# A minibinder against the C-terminal helix of a bacterial methyltransferase

A tyrosine stands at the center of the binding site, between a glutamate and an aspartate on the target's last helix. The target is a bacterial methylated-DNA--protein-cysteine methyltransferase, a DNA repair protein, and the binder is a helical minibinder of 69 residues. All structures and binding effects described here are computed rather than measured.

Target sequence: MKNIFFYQTDLGEIGIAANGNAVTNLYLKKENIPRDTVVQETELIKEAARQLQDYLAGKLRDFNLPLAPAGTEFMRRVWESLRAIPYGQTRSYQEVAQSVGNKKASRAVGLANNRNPIPIFIPCHRVIGANGKLVGYGGGLEIKAYLLDLEKPS

Starting binder: QSLLERVMEYPYFREVLIYRLNRMIRRERNGEGPSEEDIEALRRFMRLFRRHLRRRRERARRENQEENQ

The two are predicted to dock like this:
């Protein structure tokens, strides 16, 4: 059973979904919520929201949450590699492709990055073009820019 | 200092603004006018940028207080 709850944040209204054991989704826009999701603020969702709000306030750099993003084996490898990118750092798509063992897979990494079901907790915003350009983001480039600047030192 | 001048100080926000404006210019050249998506994206951009500026001012205040023990 999946549960979801909604929170007002500096990024707008955000939905957090979890099964009984792990966070499965973060929705930056409301329109893609599955019909089989029950609206209920579980303890896990409440803790995830607390960490999210602390992160947005600049008080938390590293999340400590169980995550279970659904996707292909390759996508899950990409998302796991993204979790290793430290706060305030970025990687190119090619660098991520190298870290998952296939340096020629930059386009496939880009697709996996864009299909990340748990943005922010899985920091797909930290992957940018080799020239420093912002190249798409599932929640919109505006949010990507905001998150990247949030993580920059003063 | 105007908001536009402030946006230019932040490269990520600057790039996003330029991207959105270029999309609107291309649509006008094609005779299509601005889309509702582009208008909403610019509204979201301005909201996020104002929050960004507020957050940076608040961080600067905290850091000054910590140094002025």
């Amino acid at each position: 059973m999946k549960n979801i709850f909604f929170y007002q944040t500096d990024l707008g209204e955000i939905g957090i979904a979890a099964n009984g054991n792990a966070v499965t989704n973060l929705y930056l826009k409301k329109e893609n919520i599955p019909r089989d999701t029950v609206v209920q603020e579980t303890e896990l969702i409440k803790e995830a929201a607390r960490q999210l709000q602390d992160y947005l306030a600049g008080k938390l750099r590293d999340f400590n949450l169980p995550l279970a993003p659904a996707g292909t084996e390759f996508m899950r490898r990409v998302w796991e590699s993204l979790r290793a990118i430290p706060y305030g750092q970025t990687r190119s798509y090619q660098e991520v492709a190298q870290s998952v063992g296939n340096k020629k897979a930059s386009r496939a990494v880009g697709l996996a990055n864009n299909r990340n079901p748990i943005p922010i907790f899985i920091p797909c915003h930290r992957v940018i073009g080799a020239n420093g350009k912002l190249v798409g983001y599932g929640g919109g480039l505006e949010i990507k820019a905001y998150l990247l600047d949030l993580e920059k030192p003063s | 200092q105007s908001l536009l001048e402030r946006v230019m100080e932040y490269p990520y926000f600057r790039e996003v603004l330029i991207y959105r404006l270029n999309r609107m210019i291309r649509r006008e050249r094609n005779g299509e006018g601005p889309s509702e998506e582009d208008i909403e994206a610019l509204r979201r951009f301005m909201r996020l940028f104002r929050r960004h500026l507020r957050r940076r001012r608040e961080r600067a205040r905290r850091e000054n207080q910590e140094e002025n023990q």

The binder meets the target through its second and third helices. Each variant is made from the running best, initially the starting binder, and compared with it.

## Around Glu142 and the Lys133 loop

The first replacement is A41G, in the binder's third helix, where Ala41 only grazes target Glu142. Against the running best, predicted binding is a tie, and the replacement is set aside. Gly41 is just as peripheral, so the methyl group probably contributes little.

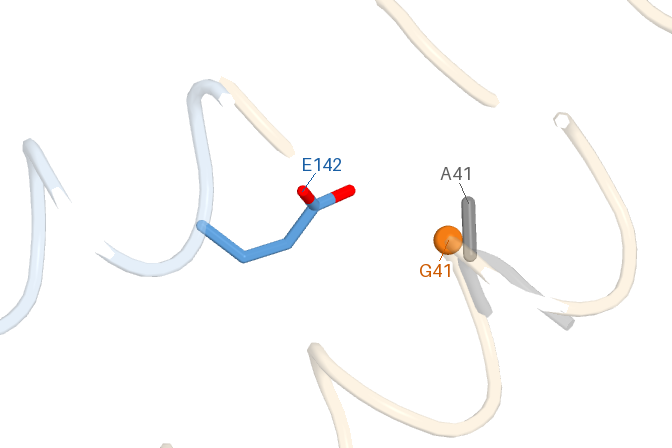
A41G beside Glu142, with the old side chain in gray, the new one in orange and the target in blue. Each close-up shows one of several predicted models, with close polar atoms joined by dashes; the text counts only contacts that most of the models share.

E15M alters the second helix, where Glu15 rests against target Lys133 and Leu134 and hydrogen-bonds to the Leu134 backbone. Were the binder to take it on, the predicted result would be essentially no change in binding, so Glu15 stays. Met15 retains only the Lys133 contact, which suggests that the hydrogen bond is dispensable.

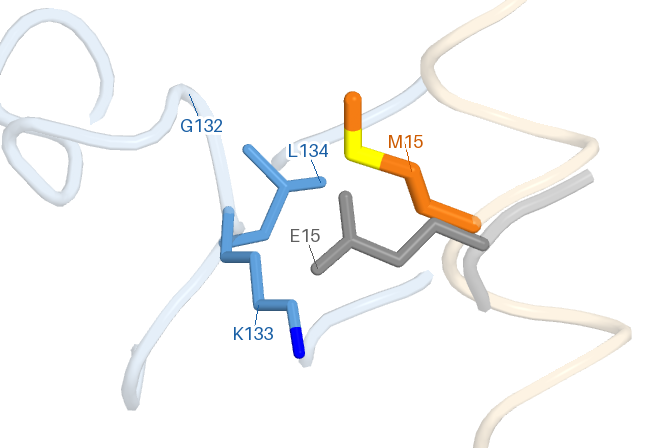
E15M with target Gly132, Lys133 and Leu134.

F13L and R20Q come together in the same helix. Phe13 lies against target Ala145, Tyr146 and Asp149, and Arg20 forms a salt bridge with Glu142. With both in place, the binder is predicted to underperform the running best by a wide margin, and the pair is dropped. Leu13 still meets Ala145 and Tyr146 and bonds to Asp149 through its backbone, but Gln20 hardly reaches Glu142. The smaller hydrophobic surface, the missing charge pair or both could be responsible.

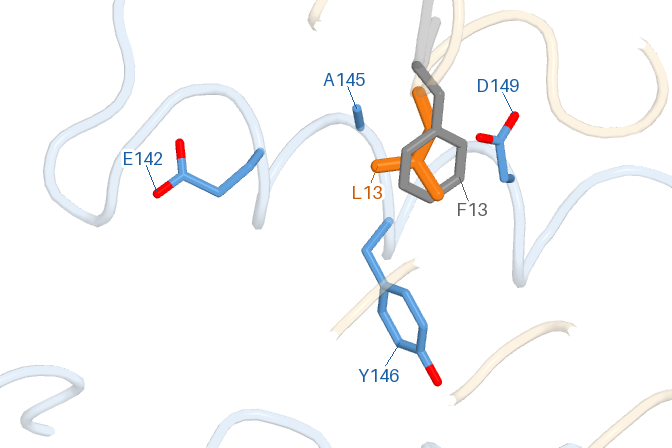
F13L with target Glu142, Ala145, Tyr146 and Asp149.

R44L replaces a third-helix arginine that pairs with target Glu142 but also sits near the positive Lys29. Against the running best, the predicted advantage goes to the variant, which is carried forward. Leu44 packs against Glu142 and Ile143. Nonpolar contact and relief from repulsion probably outweigh the lost salt bridge, even though binder His52, Arg56 and Arg59 also give up polar contacts.

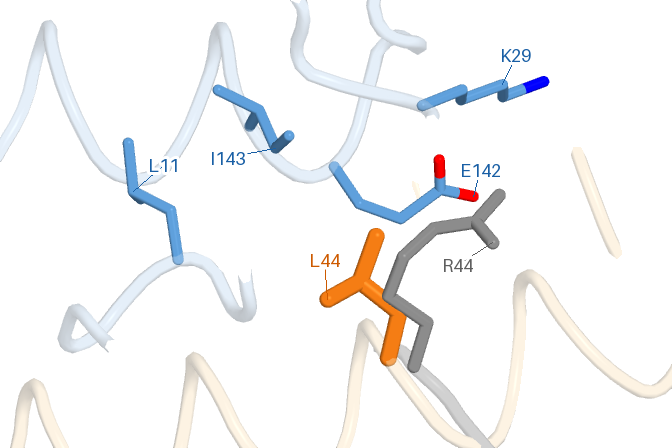
R44L with target Leu11, Lys29, Glu142 and Ile143.

## The Tyr146 and Asp149 face

R51P and H52F change neighbors in the third helix. Arg51 forms a salt bridge with target Asp10 and touches Tyr146, while His52 lies against Tyr146 and Asp149. Adopting both is predicted to improve binding, and this variant becomes the running best. Pro51 keeps only a packing contact with Asp10, whereas Phe52 extends the histidine's coverage to Leu150. Binder Tyr10, Pro11 and Tyr12 also gain contacts with target Asp149 or Lys152. A nonpolar ring plausibly suits the Tyr146 and Leu150 surface, but proline could reshape the helix, and neither replacement can be credited alone.

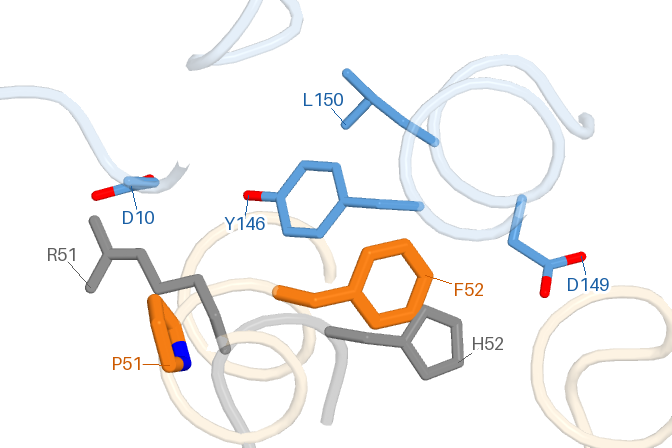
R51P and H52F with target Asp10, Tyr146, Asp149 and Leu150.

The next variant combines P11A with F52R. Pro11, early in the second helix, touches target Lys152, and Phe52 covers Tyr146, Asp149 and Leu150. In the prediction, this binder falls far short of the running best and is discarded. Ala11 has no stable contact, while Arg52 stays on Tyr146 and Leu150 and forms a salt bridge with Asp149. Binder Tyr10 and Tyr12 lose their hold on that aspartate, so the new charge pair may come at the expense of its other partners. Losing the proline could also contribute.

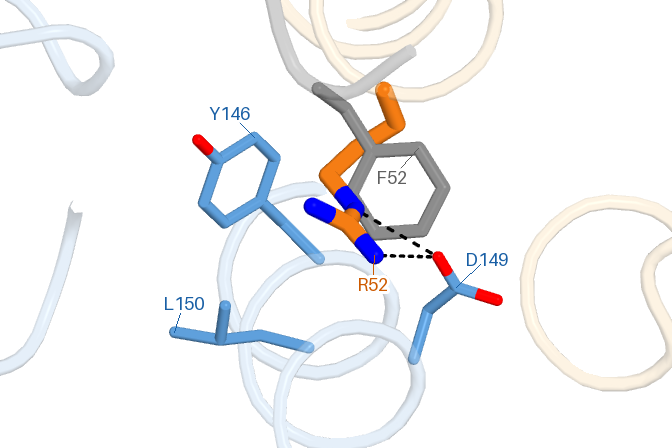
F52R with target Tyr146, Asp149 and Leu150.

Y12L and F13Y alter adjacent aromatics in the second helix. Tyr12 spans target Leu134, Ala145, Leu148 and Asp149, and Phe13 meets Tyr146 and Asp149. Both bond to Asp149 through the backbone. The computed comparison gives a large advantage to the running best, which is kept. Leu12 reaches only Leu134, Tyr13 reaches only Ala145, and the backbone bonds disappear. Leucine may be too small for this patch, or the added hydroxyl may fit poorly at position 13.

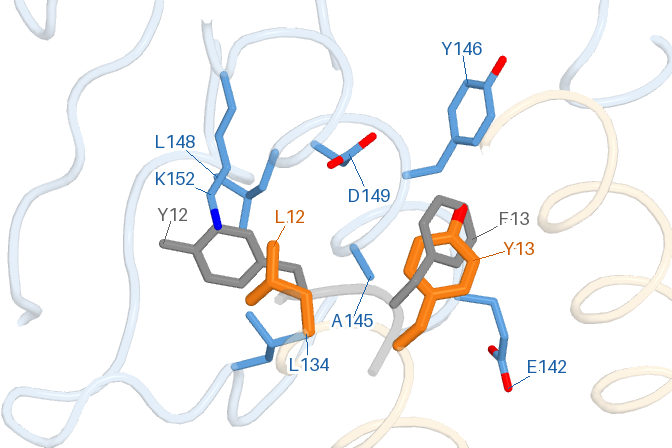
Y12L and F13Y with target Leu134, Ala145, Tyr146, Leu148 and Asp149.

R56Y and R59V replace third-helix arginines that face the end of the target chain. Arg56 hydrogen-bonds to the backbone of Asp149, Leu150, Lys152 and Pro153. Arg59 bonds to Ser154 and the backbone of Leu150 and Lys152, though it lies near target Arg61. Taking on the pair would bring a predicted loss of binding, so both arginines stay. Tyr56 bonds only to the Ser154 backbone, and Val59 merely brushes Ala57, Gly58 and Leu150. Carbonyls exposed at the end of a helix suit positively charged hydrogen-bond donors, which probably explains the combined cost.

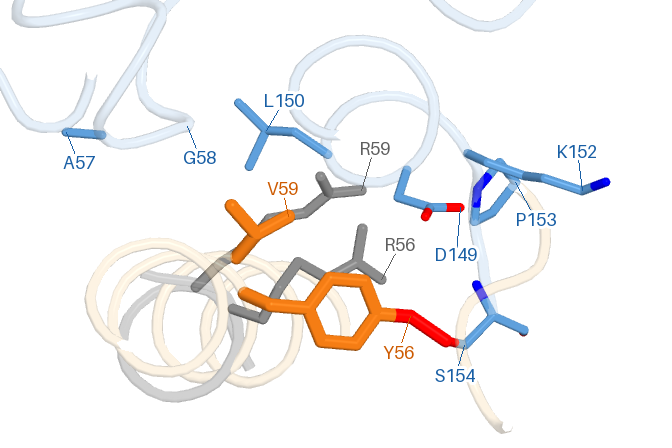
R56Y and R59V with target Ala57, Gly58, Asp149, Leu150, Lys152, Pro153 and Ser154.

## The Lys133 edge and the third helix

E15M returns with N68P. Glu15 contacts target Lys133 and Leu134, while Asn68, in the binder's tail, has no lasting partner. With these in place, the binder is predicted to match the running best, and neither is kept. Met15 again touches only Lys133, and Pro68 remains outside the interface.

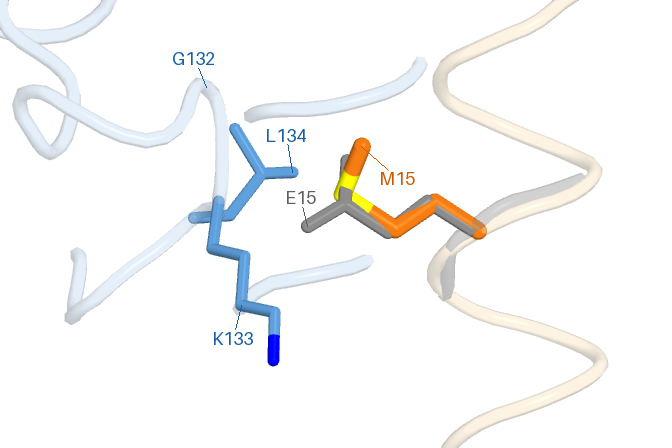
E15M with target Gly132, Lys133 and Leu134.

F45L changes a third-helix ring that lies against target Glu142. The predicted comparison is a tie, and Phe45 remains. Leu45 makes the same contact, so an aromatic ring seems unnecessary here.

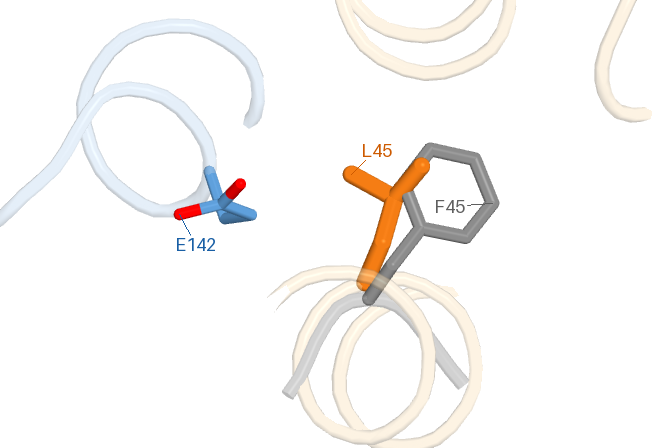
F45L with target Glu142.

L48A shortens a residue one turn further along, where Leu48 sits among target Leu11, Glu142, Ile143 and Tyr146. The computed result is a loss of binding, and the leucine is retained. Ala48 reaches only Tyr146. Binder Ala41 and Leu44 gain contacts nearby, but these apparently cannot make up for leaving a largely hydrophobic hollow underfilled.

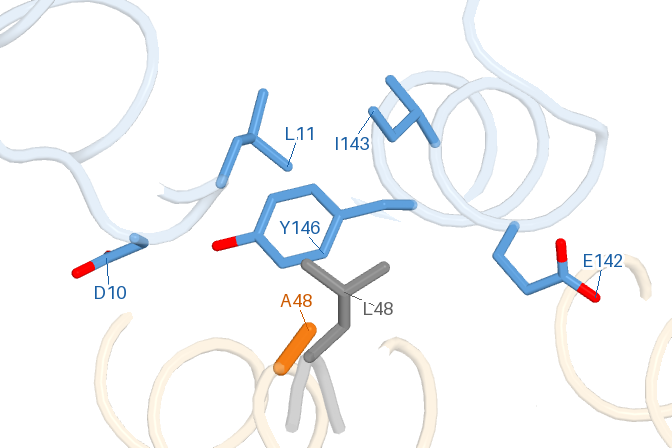
L48A with target Asp10, Leu11, Glu142, Ile143 and Tyr146.

E15M is next paired with E67P, replacing the glutamate at target Lys133 and Leu134 and a tail glutamate with no regular contact. This binder is expected to perform about as well as the running best, which stands. Met15 touches Lys133 and Pro67 finds no partner, consistent with both positions being peripheral.

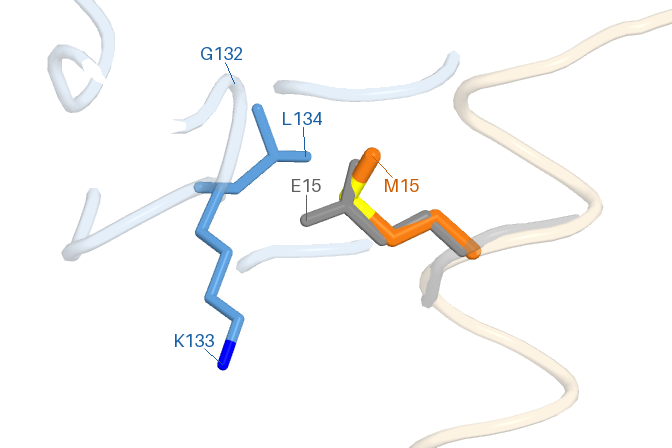
E15M beside target Gly132, Lys133 and Leu134.

F45D and R55H both fall in the third helix. Phe45 rests on target Glu142, while Arg55 touches Ala57 and forms a salt bridge with Asp10. Predicted binding strongly favors the running best, and the variant is rejected. Asp45 puts a negative charge beside Glu142. His55 keeps the Ala57 contact but offers Asp10 only a hydrogen bond, and binder Val16 loses contact with Glu142 and Ala145. Since leucine is tolerated at position 45, repulsion is a likelier cause than loss of the ring, although the missing salt bridge may share the cost.

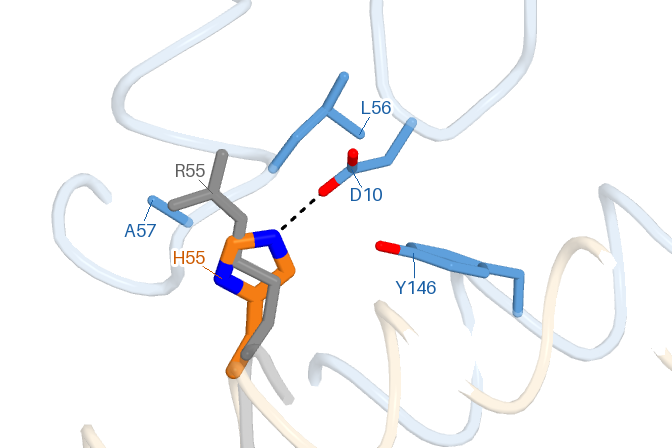
R55H with target Asp10, Leu56, Ala57 and Tyr146.

Another variant joins E15M to Q65R. Glu15 lies at target Lys133 and Leu134, and Gln65 has no consistent contact. Together the replacements would leave predicted binding about the same, and they are not adopted. Met15 touches both loop residues this time, without the hydrogen bond, while Arg65 does not engage the target.

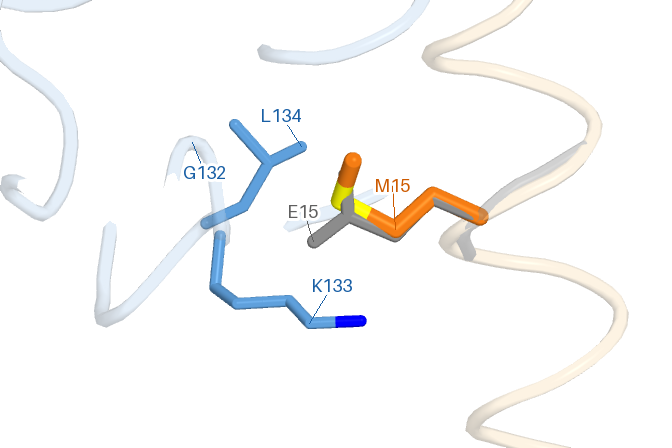
E15M next to target Gly132, Lys133 and Leu134.

## The target's C terminus

E63D shortens a third-helix glutamate that hydrogen-bonds to target Ser154. With it in place, the binder is predicted to match the running best, so Glu63 stays. Asp63 scarcely reaches the serine, suggesting that this bond at the chain's tip adds little.

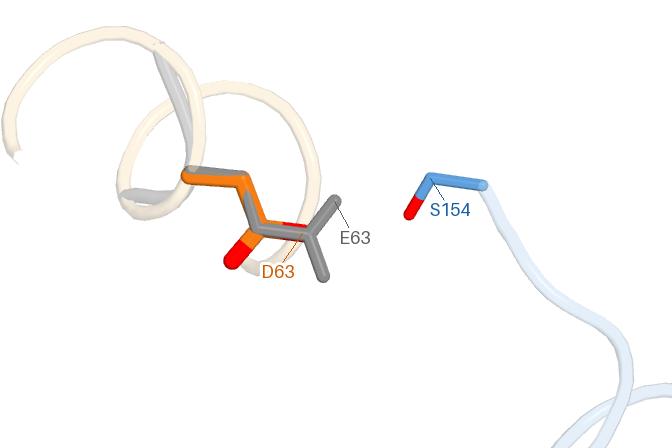
E63D with target Ser154.

R56K replaces the arginine that bonds to the target backbone at Asp149, Leu150, Lys152 and Pro153. Against the running best, the prediction is a tie, and Arg56 is kept. Lys56 preserves these bonds except the one to Pro153, and also packs against Leu150. Either long, positive side chain seems able to cap the helix.

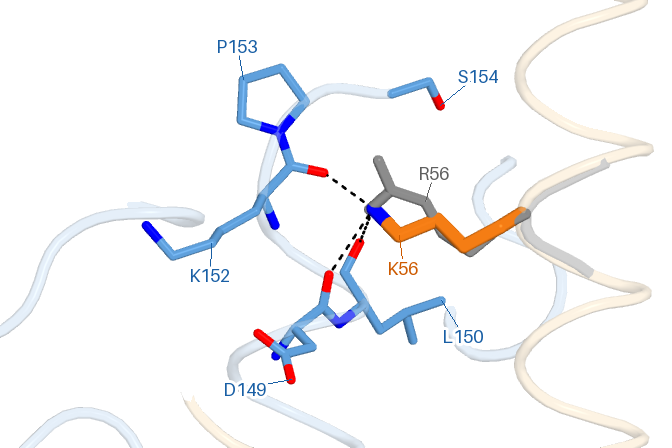
R56K with target Asp149, Leu150, Lys152, Pro153 and Ser154.

## What the predictions favor

The best design overall carries R44L, R51P and H52F. It is predicted to bind better than the starting binder, and its interface is modelled with confidence.

Final binder: QSLLERVMEYPYFREVLIYRLNRMIRRERNGEGPSEEDIEALRLFMRLFRPFLRRRRERARRENQEENQ

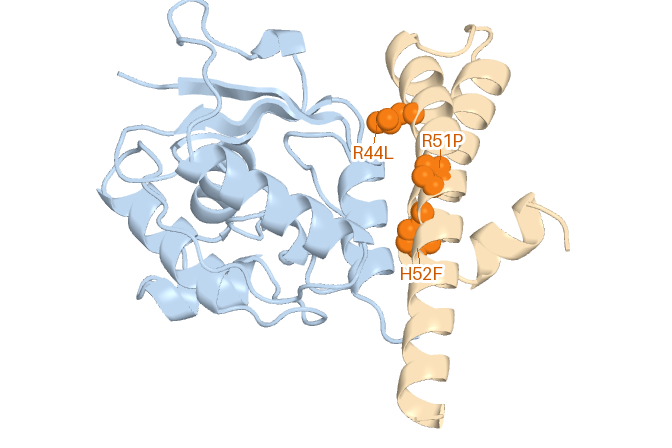
The final complex, with the target in pale blue, the binder in pale orange and side chains that differ from the start as orange spheres.

The predictions favor nonpolar coverage of the target's last helix, even beside its acidic residues. The clearest evidence is for leucine at binder position 44, against Glu142, and at position 48, among Leu11, Ile143 and Tyr146. Position 45 accepts phenylalanine or leucine. The favored designs also place Tyr12, Phe13 and Phe52 around Ala145, Tyr146 and Asp149, though these positions change only in paired replacements, as does Pro51.

Positive side chains are favored around this core: arginine or lysine at 56 and arginine at 59 for the exposed target backbone, Arg20 for Glu142, and Arg55 for Asp10. Support for these also rests mainly on pairs. Positions 15, 41, 63, 65, 67 and 68 tolerate the replacements tried.

The predictions argue against a small residue at 48 and an arginine at 44, near target Lys29. With less certainty, they also discourage an acid at 45, an arginine at 52, and changes that pull Tyr12 and Phe13 away from Asp149.